# A nanobody at the strands and helices of a bacterial DNA polymerase beta subunit

An aspartate lies on a strand in the middle of this site, offering a charged carboxylate beside the greasy side chain of a valine. Helices bearing leucines and a tyrosine flank it, and a nearby loop adds more acid. The target is a bacterial DNA polymerase beta subunit, possibly a single domain of it, and the binder is a nanobody. All structures and binding effects described here are computed, and none is measured.

Target sequence: MGAMAFQDVPMAVEISSTLPDNLALERFCRRHHIVRLSVFGSAAREEIQPQSDVDFLVEYEAGHRHSLVALQQMEDELSELCGGRKVDLVNPRYLNPRLRDRILAEARLQYAEG

Starting nanobody: QVQLVESGGGSVQAGGSLRLSCAASGRTSHINAMAWFRQAPGKERENVAVITLYEDDTYYAESVKGRFTISRDNAKNTVYLQMNSLKPEDTAVYYCAANHAGLPPSPEPELYAYWGQGTQVTVSS

Predicted structure:
């Protein structure tokens, strides 16, 4: 996929087929005490490639703490829901404040409690 | 998806100084802290120092306070550990680590997703 003419560039994998459906996502979020989940990065900008990672912003119920093992397990579970793509769960609370505003502006909501 | 490479280890006499470097590459926008850990033979890995990547808040283990300084260079995605007044007890393999922005910065090694290969520091009496 190097620098090719426009008409030779694959248009992209169907983005909706790489993200989980609403029911599966809702069950995942409720099980893991997630109150808000959004995509950002290439998936939010519709620039995702066939093997691209999917970046998610995740917000949890107040007071919830996660170990690295729990985080990795959640990423693995969500990866299965995203067709096996690698998933990266980022908490906006722990992002660089300068990047946080830009990332939040591009984010596309996938799940919100309530 | 973050690679960490340490450098600067070596041998020095007690009272001497060394400076360790850790270069981060890959998906570095998703890390929010870097840290140095060390492990001496037969001992558990222990935190030495932590720095947050955007606020430059620092934490030091009690055993190194006043002697070691963690710092960073944003332009190079590099974190440093300046080690002064070295003692034989500082002899260890030193590891660079980075946490993922899915978790808060911490001195706990269990919260660090990315690790370098380690660099040996040996302090002779």
């Amino acid at each position: 996929m190097g620098a090719m003419a426009f008409q030779d560039v694959p248009m992209a994998v169907e983005i909706s087929s790489t993200l989980p459906d609403n029911l599966a996502l809702e069950r995942f979020c409720r099980r893991h005490h997630i109150v808000r989940l959004s995509v950002f990065g290439s998936a939010a900008r519709e620039e995702i490639q066939p093997q691209s990672d999917v970046d998610f912003l995740v917000e949890y119920e107040a007071g919830h703490r996660h170990s690295l093992v729990a985080l990795q397990q959640m990423e693995d579970e969500l990866s299965e829901l995203c067709g096996g793509r690698k998933v990266d769960l980022v908490n906006p609370r722990y992002l660089n404040p300068r990047l946080r505003d830009r990332i939040l502006a591009e984010a596309r909501l996938q799940y919100a409690e309530g | 998806q973050v690679q960490l490479v340490e450098s600067g280890g070596g041998s020095v006499q007690a009272g001497g100084s060394l400076r360790l470097s850790c270069a981060a590459s890959g998906r570095t926008s998703h890390i929010n802290a870097m840290a140095w850990f060390r492990q001496a033979p037969g001992k558990e890995r222990e935190n030495v120092a932590v720095i947050t990547l955007y606020e430059d808040d620092t934490y030091y283990a009690e055993s190194v306070k006043g002697r070691f300084t963690i710092s960073r260079d944003n332009a190079k995605n590099t974190v440093y550990l300046q080690m002064n007044s070295l003692k034989p007890e500082d002899t260890a393999v030193y590891y660079c680590a980075a946490n993922h922005a899915g978790l808060p910065p911490s001195p706990e090694p269990e919260l660090y997703a990315y690790w370098g290969q380690g660099t040996q520091v040996t302090v002779s009496s």

Numbering runs sequentially along each chain and follows no antibody convention.

The central aspartate is the target's D88. In the starting model it forms hydrogen bonds with the binder's H30, in CDR1, and H100, in CDR3. The binder's R27 makes salt bridges with target D53 and D55, while its N32 and P104 lie against target Y94 and its Y54 against target N96. Each round alters the running best, initially this starting design, and is compared with it.

## The central strand and the leucine helix

Round 1 makes the CDR3 replacement A101I, which is predicted to bind worse. The alanine's backbone forms a hydrogen bond with the backbone of target N91, but with isoleucine the model finds no reliable docking arrangement. Such a bond requires the main chains to approach closely, and a bulky, branched side chain may hinder that.

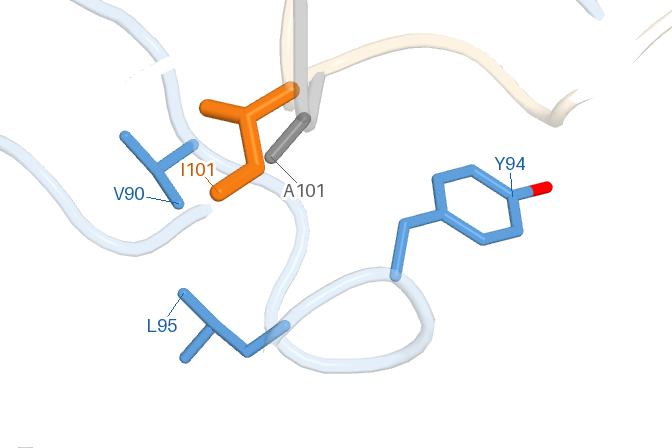
A101I is shown near target V90, Y94 and L95, with the old side chain gray, the new one orange and target residues blue. Here and below, any dashes link polar atoms that lie close in one sampled model; the description keeps to bonds found in a majority of the models.

In round 2, H30S in CDR1 is predicted to be deleterious. Serine keeps the hydrogen bond to target D88 but gives up the histidine's packing against target F40 and V90. The hydrogen bond alone therefore seems insufficient: the imidazole ring also covers nonpolar surface that serine is too short to reach.

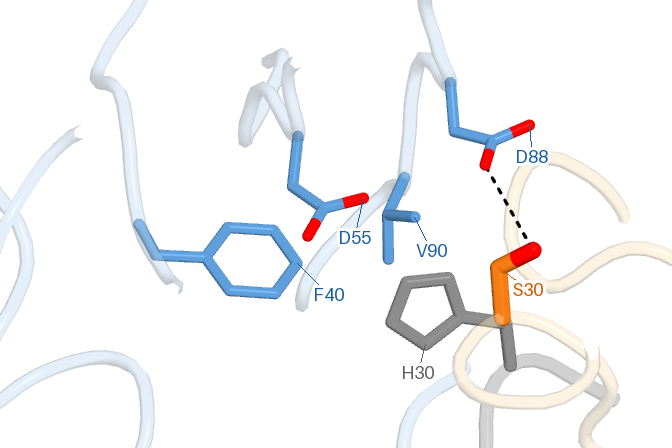
H30S is shown with target F40, D55, D88 and V90.

Round 3 brings L103G to CDR3, and predicted binding is far worse. The leucine rests against target H66, S67, L68 and L71, whereas the glycine variant has no dependable placement. Removing the side chain probably costs a hydrophobic anchor and may also loosen the loop.

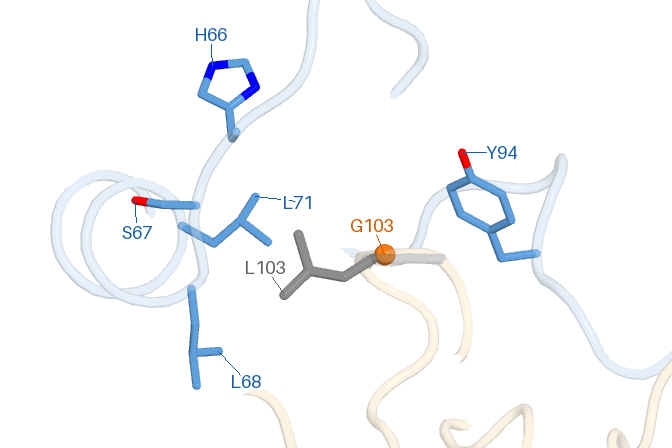
L103G is shown with target H66, S67, L68, L71 and Y94.

Round 4 tries Y112D, later in CDR3, and the change is predicted to be neutral. Tyrosine and aspartate both only graze target L68, so the ring appears to contribute little direct packing. Elsewhere, the binder's H30 gains contact with target D55. The starting design remains the running best.

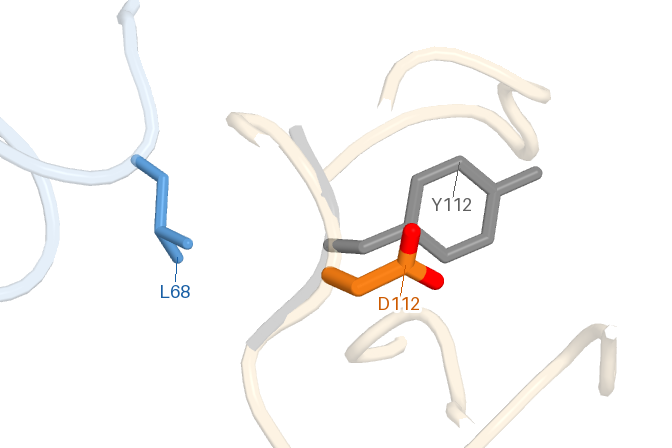
Y112D is shown beside target L68.

Round 5 combines A101I/L103F/Y112F in CDR3 and is predicted to bind far worse. The model cannot settle on a bound arrangement, so the starting contacts with target N91 and the leucine helix have no trustworthy counterpart. A101I is already unfavorable alone, but the further loss cannot be assigned to either phenylalanine.

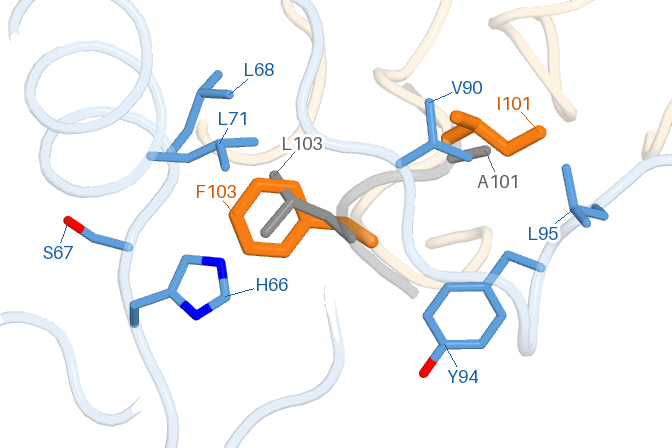
L103F and A101I are shown with target H66, S67, L68, L71, V90, Y94 and L95.

## CDR2 and the base of CDR3

With T52N in CDR2, round 6 leaves predicted binding about the same. Neither residue makes a lasting contact with the target, so exchanging one small polar side chain for another plausibly goes unnoticed. The replacement is not kept.

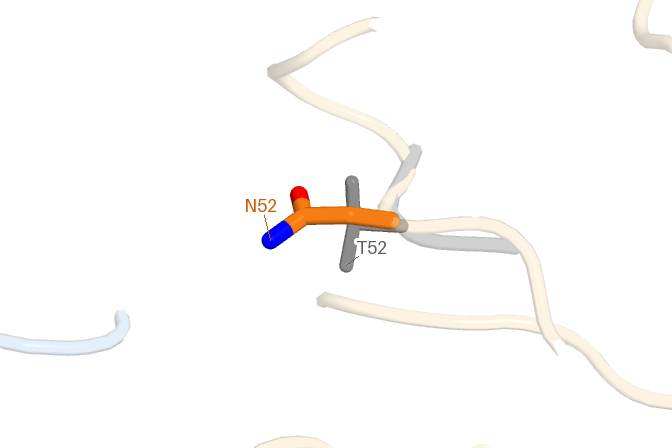
T52N is shown, with no target residue near enough to draw.

Round 7 introduces A113K at the end of CDR3, and this design is predicted to bind better. The alanine only packs against target L68. Lysine preserves that contact and adds salt bridges to target E75 and D88. Its construction suits a place where leucine and acids sit together: the hydrocarbon stem can lie on the leucine while the positive tip reaches the carboxylates. The A113K design becomes the running best.

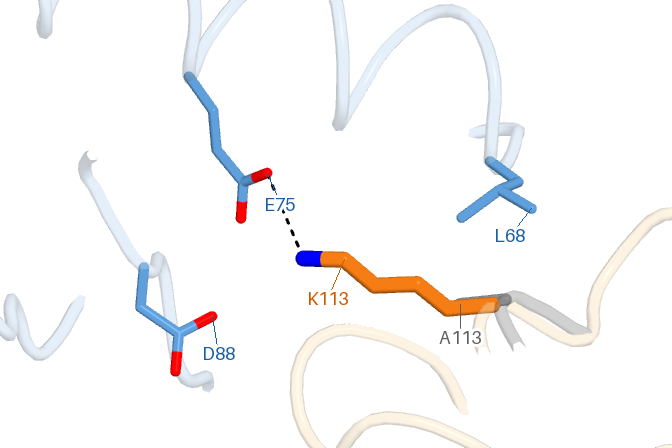
A113K is shown with target L68, E75 and D88.

## The face shared by CDR1 and CDR3

Round 8 applies H30F/A101F/L103S, a combination predicted to be strongly deleterious. F30 still meets target F40 but cannot hydrogen-bond to D88, and it trades D55 and V90 for the target's L99 and I103. F101 lies on target D88 and V90, without the alanine's backbone bond to N91 or its packing on L95. S103 merely brushes target L71 and Y94.

The unchanged binder residues suffer too, as H100 loses target D88 and Y54 loses target P97. Depriving a carboxylate of its partners while covering it with a nonpolar ring is likely costly, though no single replacement can be blamed.

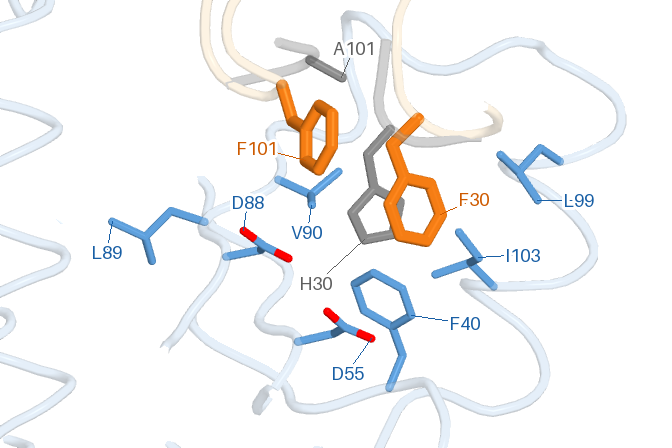
H30F and A101F are shown with target F40, D55, D88, L89, V90, L99 and I103.

Round 9 makes the conservative replacement L103I, and the prediction is for worse binding. Leucine's packing against target H66, L68 and L71 dwindles to glancing contact with H66, L68 and Y94. The binder's A101 also leaves target L95, although H30 gains packing on target D88. Isoleucine has the same volume as leucine but branches nearer the backbone. Together with the glycine result, this suggests that the patch needs leucine's reach and shape as well as its hydrophobicity.

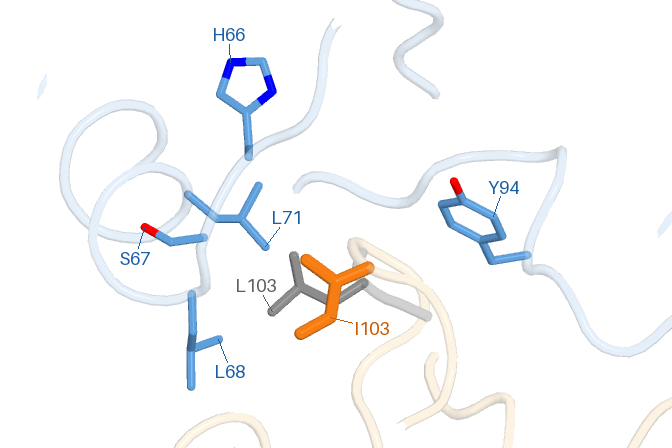
L103I is shown with target H66, S67, L68, L71 and Y94.

In round 10, G102V in CDR3 is predicted to bind far worse. The glycine skims target L71, L89, V90, N91 and Y94, and the valine variant cannot be docked with any certainty. Light contact with surroundings on several sides can signal a tight space. There may be no room for a side chain, or the loop may need a backbone conformation that glycine adopts most easily.

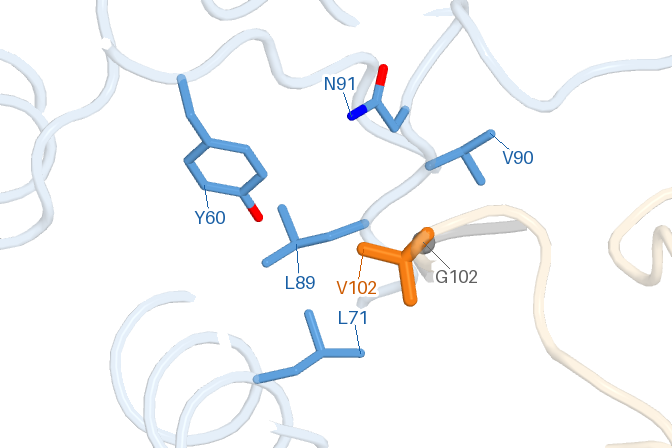
G102V is shown with target Y60, L71, L89, V90 and N91.

## The rim of the interface

Round 11 places L111D near the end of CDR3, a replacement predicted to be beneficial. The leucine has only marginal contact with target S67 and L68, and the aspartate only with L68. These contacts do not explain the gain, although a polar residue may simply suit a position that the target hardly covers. The running best now carries L111D/A113K.

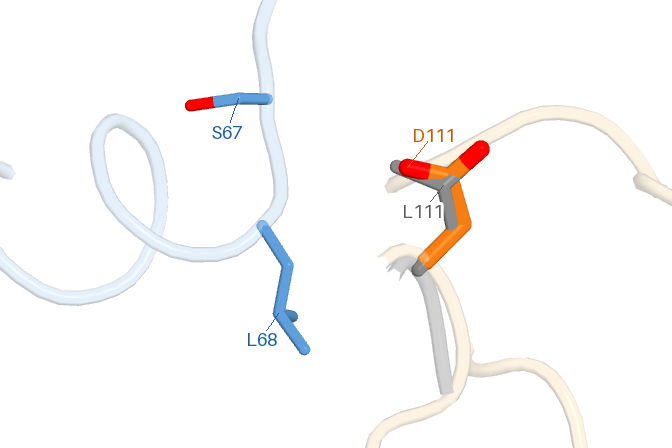
L111D is shown beside target S67 and L68.

Round 12 tests D56P in CDR2, with essentially no change in predicted binding. Neither residue engages the target steadily, and the loop appears to tolerate proline's rigidity. The binder's A101 loses its packing on target L95 at no evident cost. The replacement is set aside.

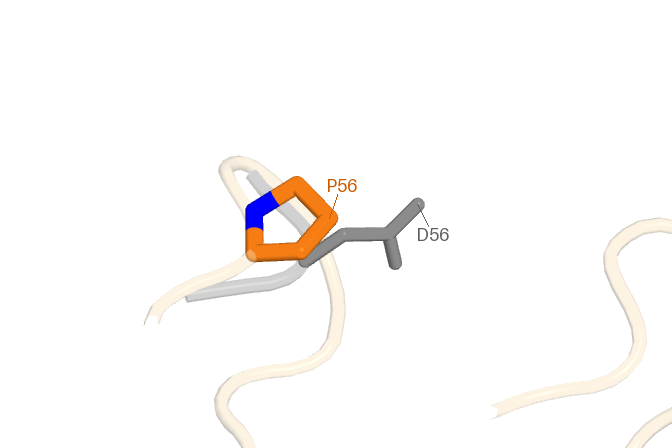
D56P is shown, with no target residue close enough to appear.

For S29V in CDR1, round 13 predicts far worse binding. The serine only just reaches target L95 and L99, and valine packs properly against L99. However, the neighboring H30 loses both its hydrogen bond to target D88 and its contact with target D55, and the binder's H100 no longer packs on D88. The new hydrophobic contact may draw CDR1 out of position, sacrificing more at the center than it gains at the edge.

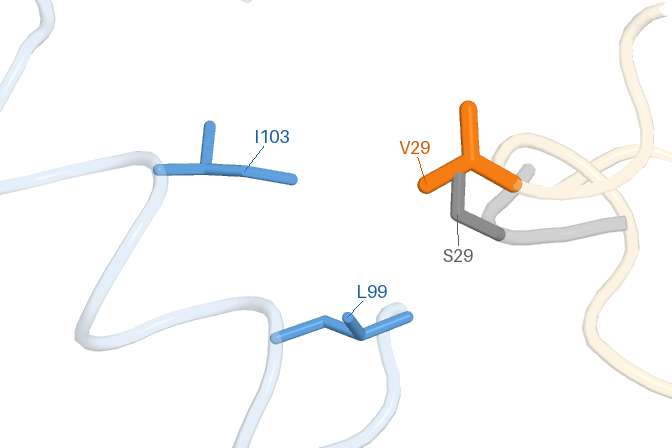
S29V is shown with the target's L99 and I103.

Round 14 makes Y112F, which is predicted to be strongly deleterious. Both rings make only slight contact with target L68, so the contacts leave the loss unexplained. Aspartate was neutral here in an earlier background, which hints that a polar group matters more than the ring, perhaps for the conformation of the loop.

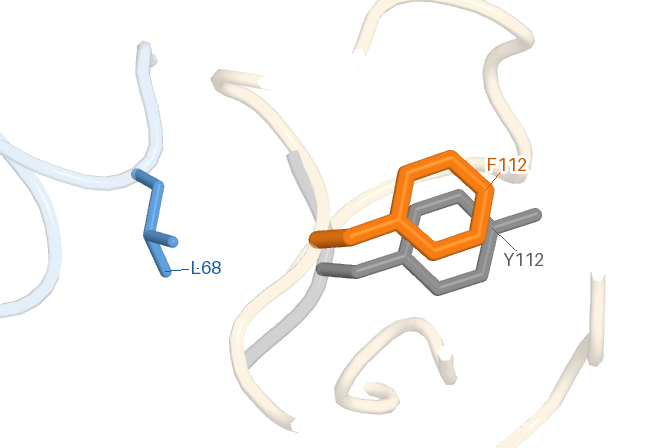
Y112F is shown beside target L68.

## Loop residues behind the contact surface

In round 15, I31L in CDR1 is predicted to be neutral. Neither isomer holds a contact with the target, and the adjacent H30 loses its packing on target D55 without apparent penalty. The running best stays at L111D/A113K.

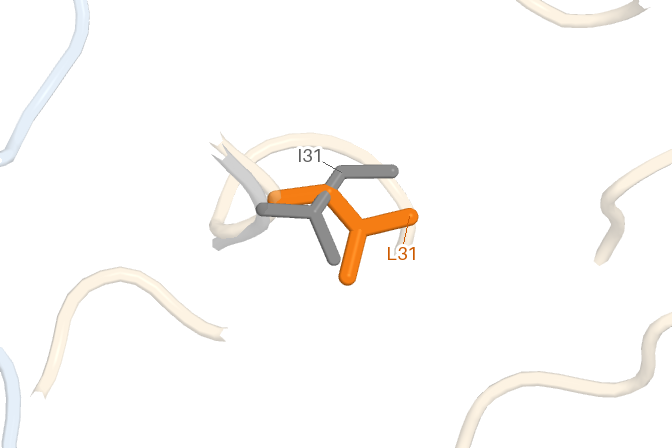
I31L is shown, with no target residue within drawing range.

Round 16 joins A101V/G102N/L103I in CDR3, and the result is predicted to bind far worse. V101 retains the backbone bond to target N91 and the contact with L95, and adds V90 and Y94. N102 presses on target L71, while I103 keeps only L68 from the leucine's patch of H66, S67, L68 and L71. The added bulk may displace the loop from its seat on the helix. L103I is unfavorable alone, but the shares of the other replacements are unknown.

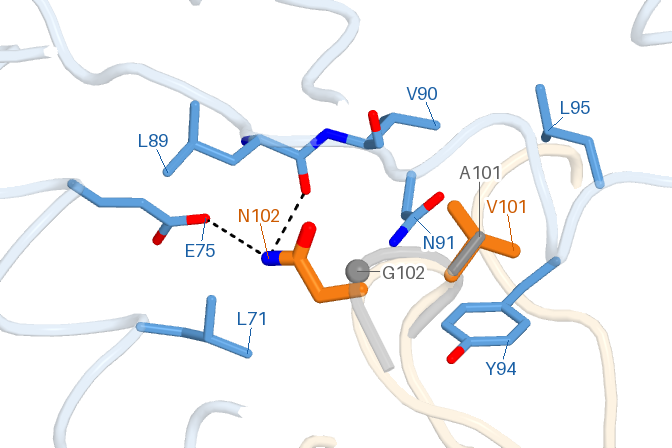
G102N and A101V are shown with target L71, E75, L89, V90, N91, Y94 and L95.

Round 17 combines I31L/N99I/P109E, spanning CDR1 and CDR3, and is predicted to bind better. None of these positions has a persistent target contact before or after. Instead, the binder's H100 gains packing on target V90 and its A101 on target Y94, while H30 loses target D55. The benefit is presumably indirect, through the way the loops are supported. I31L alone was neutral, but the effects within the combination cannot be separated. All three are carried forward.

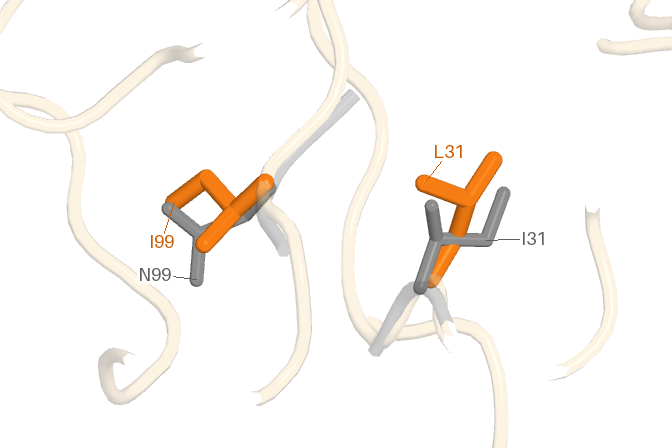
I31L and N99I are shown, with no target residue near enough to include.

## The assembled interface

The best design overall carries I31L/N99I/P109E/L111D/A113K. It is predicted to bind far better than the starting nanobody, and its interface is modelled with confidence.

Final nanobody: QVQLVESGGGSVQAGGSLRLSCAASGRTSHLNAMAWFRQAPGKERENVAVITLYEDDTYYAESVKGRFTISRDNAKNTVYLQMNSLKPEDTAVYYCAAIHAGLPPSPEEEDYKYWGQGTQVTVSS

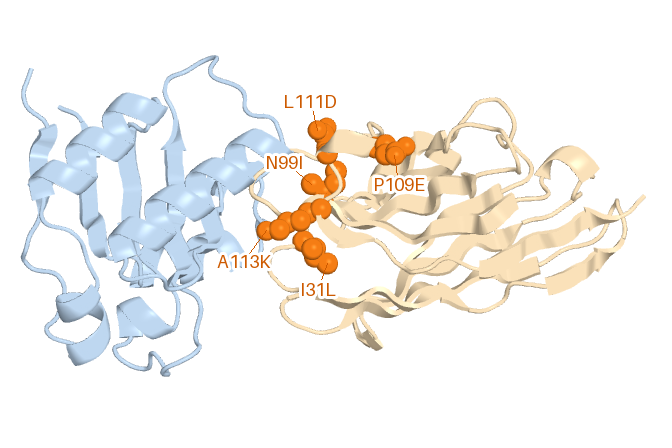
The whole final complex is shown with the target pale blue, the binder pale orange and the side chains that differ from the start as orange spheres.

## What the target asks of a binder

The predictions favor keeping target D88 supplied with hydrogen bonds from the binder's H30 and H100, whose rings also cover target V90 and, for H30, F40. In CDR3 they favor a small alanine at 101, with its backbone bonded to target N91, then glycine at 102 and leucine at 103 against target L68 and L71. Lysine at 113 suits the boundary between nonpolar and acidic surface, and in the final model it packs on target L68 and pairs with E75.

The binder's R27 against target D53 and D55, N32 and P104 at target Y94, and Y54 on target N96 and P97 complete the interface, although none is tested by replacement. Away from the main contacts, the predictions favor aspartate at 111, a polar group at 112 and the combination of L31, I99 and E109. They disfavor added bulk at binder positions 101 and 102, a smaller or differently branched residue at 103, serine at 30, phenylalanine at 112, and a hydrophobic contact at 29 that comes at the expense of target D88.